Engineer: A lone tryptophan lies among the strands of the binding site on this Escherichia coli fimbrial protein. Our starting point is a 63-residue minibinder.

Target: MKLKNIALSSIIAATMMSGYAHAADHGDVSFLGAVSAKTCDIEAVVDGAVKNLVQLGTVTVGGPNSEKEFELRLKDPATCDLTGTPAAFVTWNSGSFNATGLANANGTAKDAVVKLAAVNAKTANTEINSSATDVEFVSNQIKTDGGFKFKATLIPGTQKGTVDTAAAFAVRYE

Starting binder: QTQEEKEEEEMRRFRRNYFKKYEEKGSKAKHLYNFQMIKIRARVRDDGDDDDDDEAEEALLLQ

The two are predicted to dock like this:
């Protein structure tokens, strides 16, 4: 059967026996990086629990701000080796950033804004906004004193409604 | 789901741009693999839009 020879010998065997086995592994980028170095994976902690949601409650139009702290902490401190990397940088990304902070992109209280600040950055209380989305910490803070601490502050606008916004982050050590 | 699809696309773009910036610069950066999202939710009301009115009405019904 000539179909058996074509299907087995030329395409599949070359792919599986050559460098394309390494290409199949590249689909899991985070693990490929972790194999080359010890992992310093982080997680967000809000109200003492691991979660990715900060709830700032209910405020009134023209009323006082609401604020809440959260932290970035190591998932497994024992596996993170920061030798030779004294600086850490948390990079924030959101299409909602404006000059003040995070605009209310997905909520109905359209002129409400969430200020975001890095409480224990090298410059304490560094604000994160469209002009400054990369914030520096001392890298060992991730192992001590509750990790990298942030504060979200809801500044209500003039319109009632919901506040629903988001930002992504990544951490690098240098 | 449109909102979730927008968030996934934004995250994909963030990862791509992040690696381009810090891998291509010959950066000393290490441990670039923690891409996560924080969501922030709240409510703004005026004095006339008070959820306590509904709770007070429920309390009266329990009497």

How do they fit together?

Analyst: Binder residues 36 to 45 form a strand that pairs with target strands on both sides, passing that tryptophan, Trp92. A loop and the binder's first helix cover the neighboring surface. All structures and binding effects here are a model's estimates, with nothing measured.

Engineer: Does mutating the binder's glutamine 3 to isoleucine and methionine 11 to arginine outperform the starting baseline?

Analyst: No, it is predicted to underperform badly. Gln3 rests against target Asn106, which isoleucine only grazes. Met11 covers target Ala168, while arginine finds no lasting partner. A charge may suit that nonpolar spot poorly, but either mutation could be responsible.

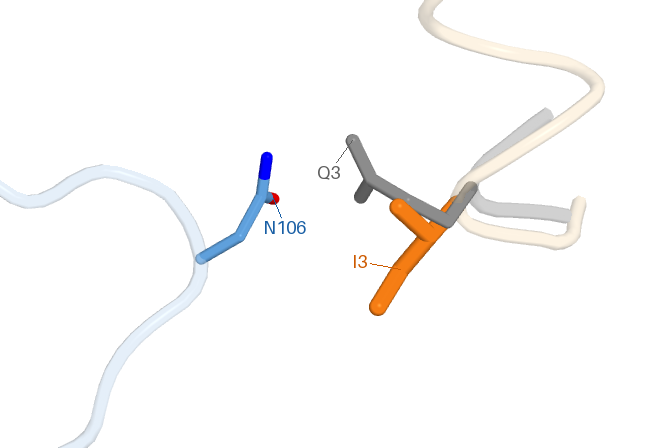
Glutamine 3 to isoleucine beside target Asn106, with the old side chain gray, the new one orange and the target blue. These views use one predicted model apiece and draw its polar contacts as dashes; only those that persist from model to model count as bonds in the text.

Engineer: Is the variant with isoleucine 38 to glutamate and arginine 45 to serine a weaker or stronger partner?

Analyst: Far weaker, the prediction says, with no reliable placement on the target. Ile38 normally sits against target Asn52, Phe70, Trp92 and Phe169, and Arg45 against target Thr58. Burying a charge among aromatic rings is the likelier problem.

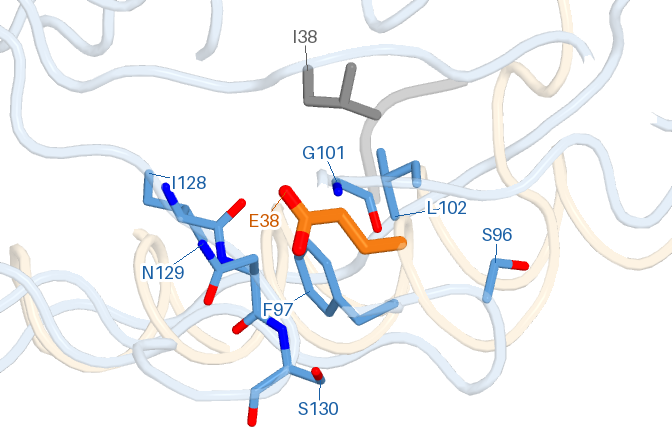
Isoleucine 38 to glutamate, overlaid on the earlier pose, with target Phe97, Leu102 and Ile128.

Engineer: How would you classify phenylalanine 19 to leucine with lysine 39 to arginine?

Analyst: Affinity-enhancing, by prediction, so both carry into the new baseline. Helix position 19 has no persistent target contact either way. In the strand, Arg39 keeps lysine's backbone hydrogen bonds to target Asn52 and Val54, and adds packing on Leu53 and a salt bridge to Asp164. Arginine's reach plausibly explains the gain, though it isn't tested alone.

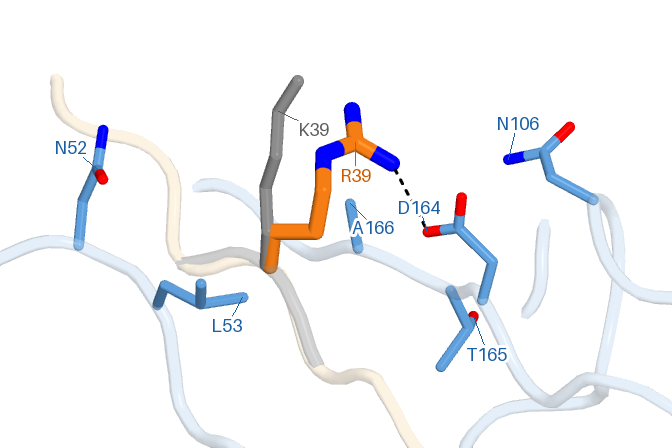
Lysine 39 to arginine, with target Asn52, Leu53 and Asp164.

Engineer: I'm curious whether isoleucine 38 to glutamate with arginine 45 to methionine holds the target more firmly.

Analyst: No, far less firmly in the model, which again cannot settle on a pose. Methionine preserves more of Arg45's length than serine does, yet the result is the same. That points toward the shared glutamate, which replaces the binder's hydrophobic contact with target Trp92 and Phe169.

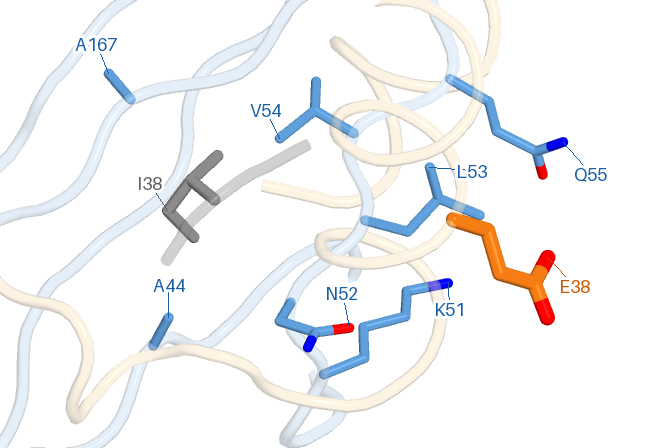
Isoleucine 38 to glutamate, overlaid on the earlier pose, with target Asn52, Val54 and Ala167.

Engineer: Suppose someone swaps phenylalanine 14 to tryptophan and lysine 30 to arginine. An upgrade?

Analyst: No, a large predicted downgrade. From the helix, Phe14 spans target Thr91, Asn93, Ala168, Phe169 and Ala170. Tryptophan retains only Thr91 and Asn93, suggesting the bigger ring fits poorly. Loop residue Arg30 keeps lysine's contacts with target Thr85 and Tyr173, although binder Tyr22 loses its hydrogen bond to target Arg172.

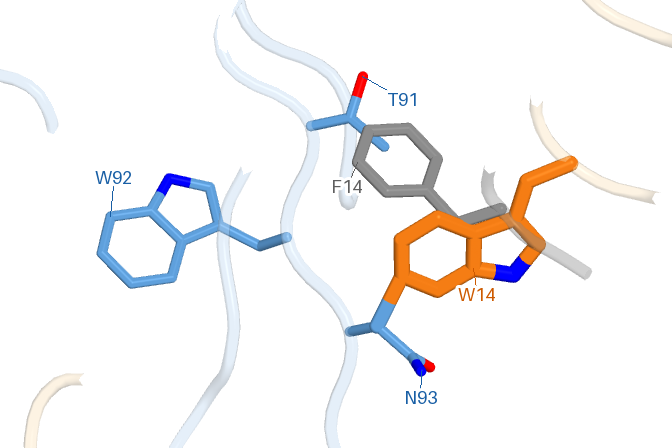
Phenylalanine 14 to tryptophan, with the old binder overlaid on the new pose, near target Thr91, Trp92 and Asn93.

Engineer: Does alanine 42 to arginine with aspartate 46 to glycine beat the baseline?

Analyst: No, it is predicted to fall far short, with no dependable pose. The strand's Ala42 tucks against target Leu56 and Val163, probably leaving little room for a long, charged side chain. Glycine also removes the Asp46 side chain beside target Lys160.

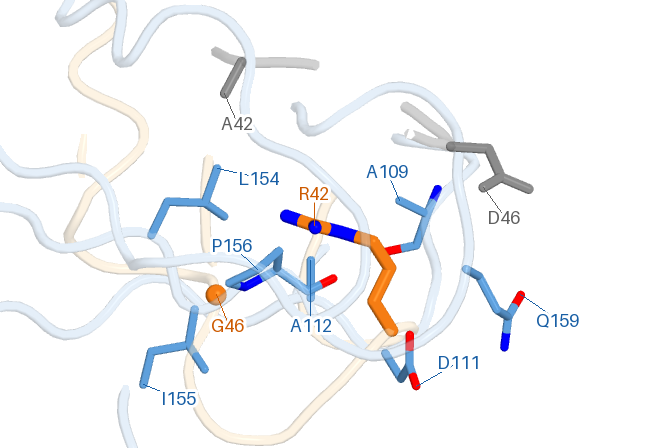
Alanine 42 to arginine and aspartate 46 to glycine, overlaid on the earlier pose, with target Ala109, Leu154 and Pro156.

Engineer: Weaker or stronger with isoleucine 40 to lysine and aspartate 49 to glutamine?

Analyst: Much weaker, it appears from the model, and the binder's position becomes uncertain. Lysine puts a charge where the strand's Ile40 meets target Leu56 and Val114. Glutamine removes the charge behind the loop's salt bridge to target Lys160. Both could hurt.

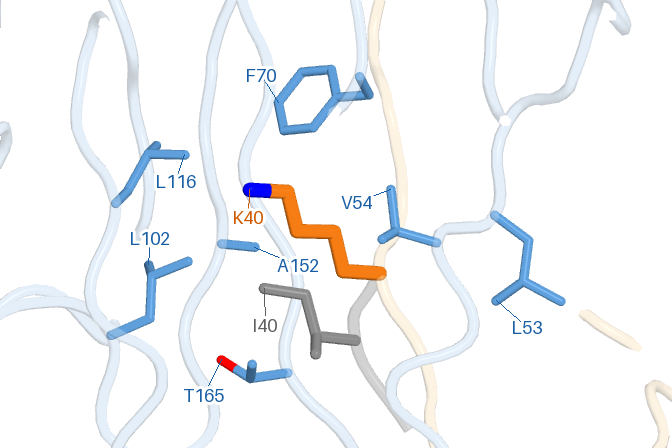
Isoleucine 40 to lysine, with target Val54, Phe70 and Leu102.

Engineer: Classify arginine 43 to histidine with valine 44 to isoleucine.

Analyst: Neutral for predicted affinity, so the baseline stands. His43 preserves the backbone bonds to target Gly57 and Val59 and the contact with Thr58. Ile44 stays against target Val59, Val61, Pro156 and Lys160, trading Ala109 for Val163. This stretch of strand seems to have some latitude.

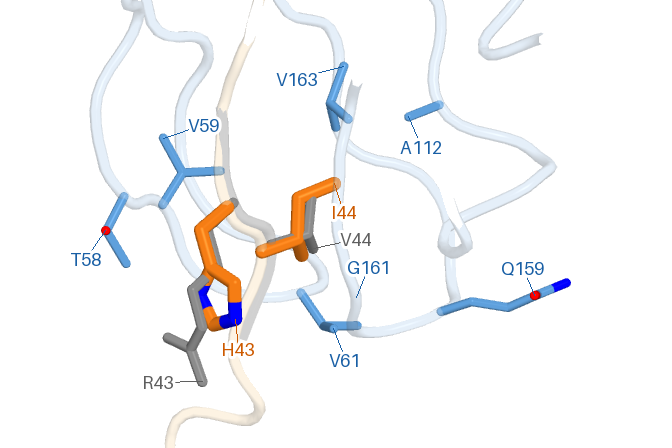
Valine 44 to isoleucine and arginine 43 to histidine, with target Thr58, Val59, Val61 and Val163.

Engineer: Would glutamate 10 to arginine with phenylalanine 35 to valine give a firmer hold?

Analyst: No, the computed hold is far looser. The helix's Glu10 touches target Ser94 and bonds to the Gly95 backbone, and arginine sustains neither. The loop's Phe35 covers target Ala170, which valine scarcely reaches. Binder Gln3, Met11 and Phe14 also lose contacts, suggesting the helix sits less snugly.

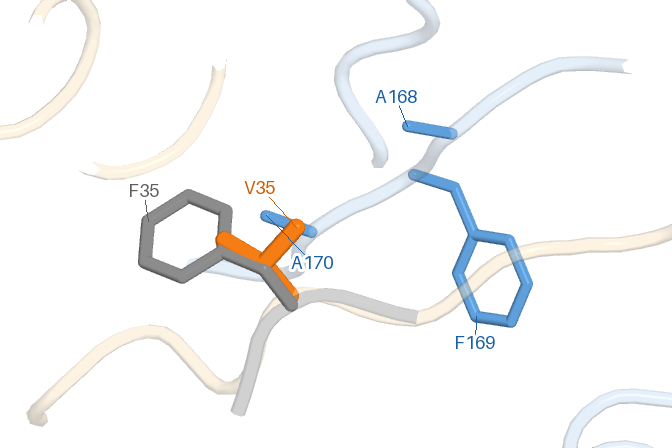
Phenylalanine 35 to valine, with target Ala168, Phe169 and Ala170.

Engineer: Suppose we take histidine 31 to proline and aspartate 47 to proline. Is that an upgrade?

Analyst: Yes, a predicted upgrade, and both loop mutations join the baseline. Pro31 gives up histidine's contacts with target Cys40, Tyr173 and Asp81, only brushing Val171 and Arg172. However, binder Leu32 gains target Cys40 and Ile42, and binder Ala29 shifts from target Arg172 to Glu174. Pro47 touches target Thr60, as aspartate does. The prolines may hold the loops in a useful shape, but their contributions can't be separated.

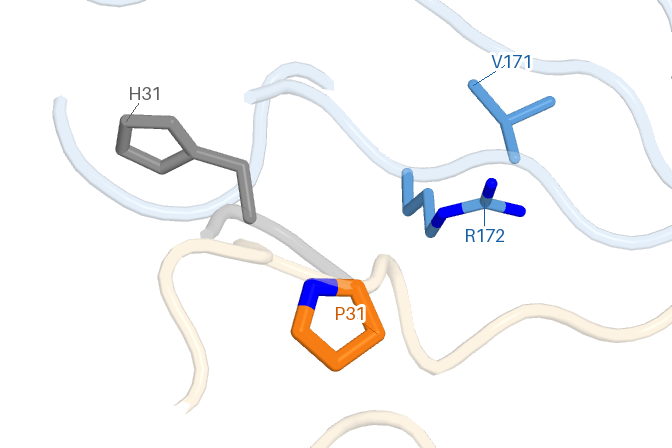
Histidine 31 to proline, with the old binder overlaid on the new pose, near target Val171 and Arg172.

Engineer: Does asparagine 34 to valine with arginine 45 to proline outperform that baseline?

Analyst: No, it underperforms by a wide predicted margin. Val34 touches target Ile42 but loses asparagine's hydrogen bond to its backbone. Pro45 loses the backbone bonds to target Val59 and Val61, and binder Val44 slips off both residues. Proline has no amide hydrogen to donate, so it probably frays the strand's end.

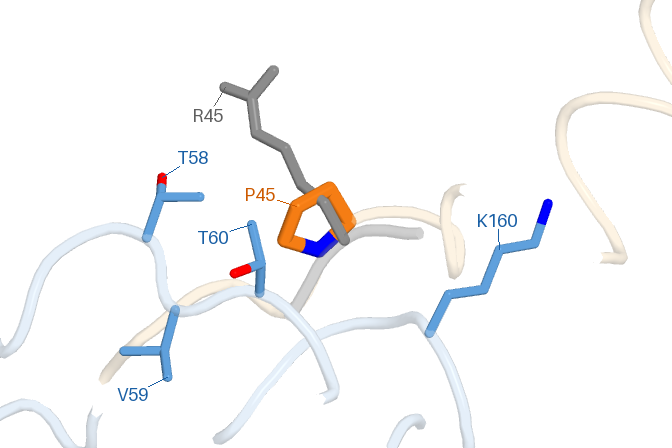
Arginine 45 to proline, with target Thr58, Val59 and Thr60.

Engineer: Is lysine 30 to methionine with isoleucine 38 to glutamine a weaker or stronger partner?

Analyst: Far weaker by prediction, with no trustworthy pose. Lys30's contacts with target Thr85 and Tyr173 may matter, but position 38 is the recurring suspect. Glutamine is uncharged, so polarity alone may be enough to upset the target's aromatic pocket.

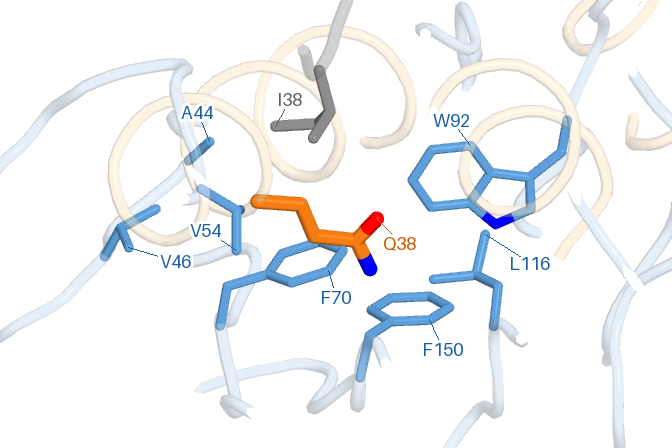
Isoleucine 38 to glutamine, overlaid on the earlier pose, with target Val54, Phe70 and Trp92.

Engineer: Where do you class leucine 32 to histidine with glutamate 57 to isoleucine?

Analyst: Affinity-reducing, in the model. Leu32 nestles against target Cys40, Ile42, Val171 and Tyr173, with a backbone bond to Val171. The more polar histidine loses all that and merely skims target Lys38 and Asp41. Position 57, in the second helix, holds no target contact either way, so losing leucine is the likelier cause.

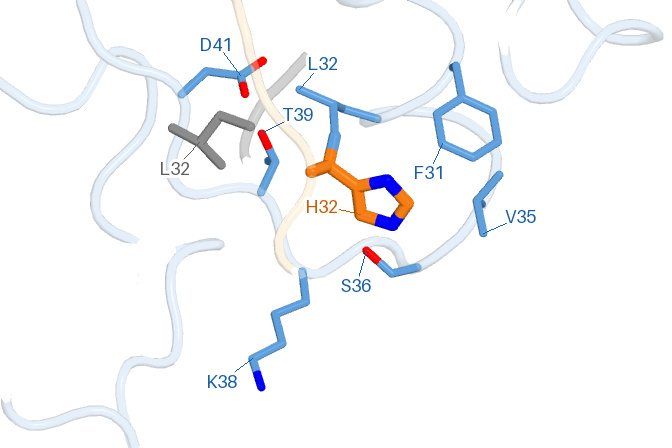
Leucine 32 to histidine, with target Lys38, Thr39 and Asp41.

Engineer: I wonder whether glutamine 36 to glycine with valine 44 to glutamine binds more firmly.

Analyst: No, less firmly, as predicted. Gly36 keeps the backbone bond to target Phe169 but loses the packing there and the hydrogen bond to Ile42. Binder Leu32 also loses its grip on target Ile42 and Val171. Gln44 gives up target Val61 and Lys160 while gaining bonds to the Gly157 and Gln159 backbone, which may compensate locally.

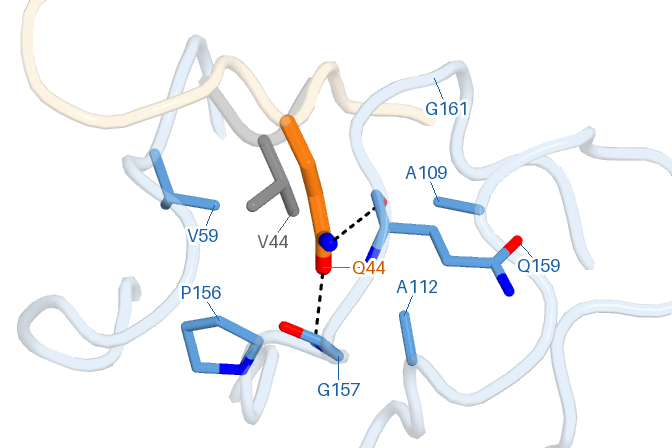
Valine 44 to glutamine, with target Val59, Pro156, Gly157 and Gln159.

Engineer: Suppose valine 44 to glutamine comes with alanine 29 to serine instead. An upgrade?

Analyst: No, more of a wash in predicted binding. Gln44 makes the same new bonds, and Ser29 adds one to target Glu174, while binder Glu10 loses its bond to target Gly95. Glutamine seems tolerable at 44, which implicates Gly36 in the previous loss.

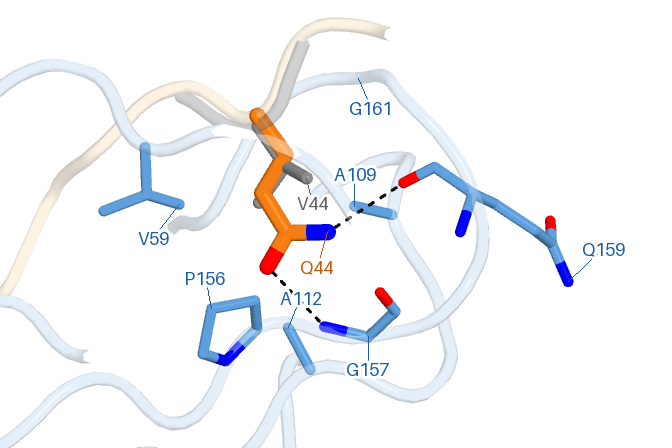
Valine 44 to glutamine, with target Ala109, Gly157 and Gln159.

Engineer: Does glutamine 36 to glycine with arginine 45 to proline do better than the baseline?

Analyst: No, it is predicted to do far worse. Gly36 again sheds its side-chain contacts, and Pro45 again loses the backbone bonds to target Val59 and Val61. Binder Lys30 also loses its bond to target Tyr173. Both ends of the strand are probably loosened.

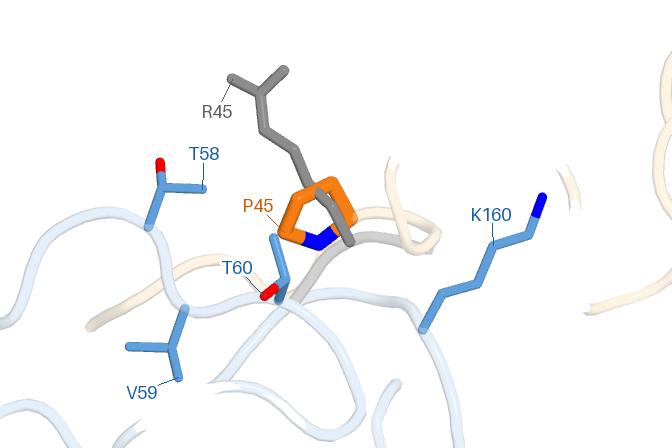
Arginine 45 to proline, with target Thr58, Val59, Thr60 and Lys160.

Engineer: Weaker or stronger with glutamate 10 to methionine and alanine 29 to serine?

Analyst: Apparently neither, by prediction. Met10 loses glutamate's contact with target Ser94 and its bond to Gly95, while Ser29 again bonds to target Glu174. These may offset each other, or both may matter little. Either way, Glu10 looks replaceable.

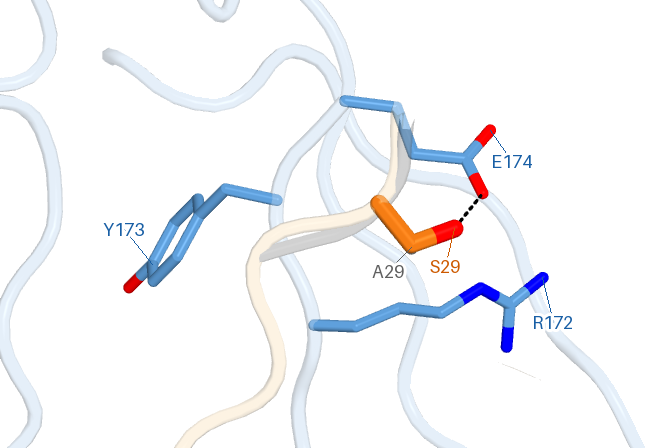
Alanine 29 to serine, with target Arg172, Tyr173 and Glu174.

Engineer: Which design comes out best overall?

Analyst: The one carrying phenylalanine 19 to leucine, histidine 31 to proline, lysine 39 to arginine and aspartate 47 to proline. It is predicted to bind far better than the start, with a confidently modelled interface.

Final binder: QTQEEKEEEEMRRFRRNYLKKYEEKGSKAKPLYNFQMIRIRARVRDPGDDDDDDEAEEALLLQ

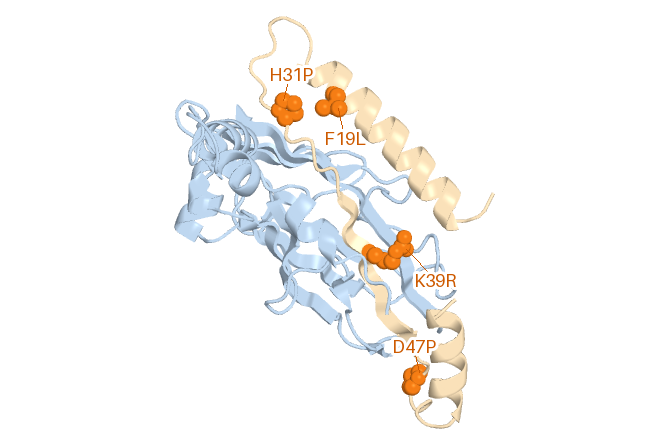
The final complex, with the target pale blue, the binder pale orange and the mutated side chains as orange spheres.

Engineer: What does this target want from a binder?

Analyst: The predictions favor a strand with unbroken backbone pairing from binder position 36 to 45. They favor hydrophobic Ile38 against target Phe70, Trp92 and Phe169, Ile40 against target Leu56 and Val114, and a small Ala42. On the other face, Arg39 and Arg41 pair with target Asp164. Gln36 helps anchor the strand's start, while positions 43 and 44 accept some variety.

Outside the strand, they favor nonpolar Leu32, phenylalanines at 14 and 35, and loop prolines at 31 and 47. Since mutations come in pairs, individual roles remain inferences. The predictions argue against polar or charged side chains at 38, long charged ones at 40 and 42, tryptophan at 14, histidine at 32, glycine at 36 and proline at 45, where the backbone has to keep pairing with the target.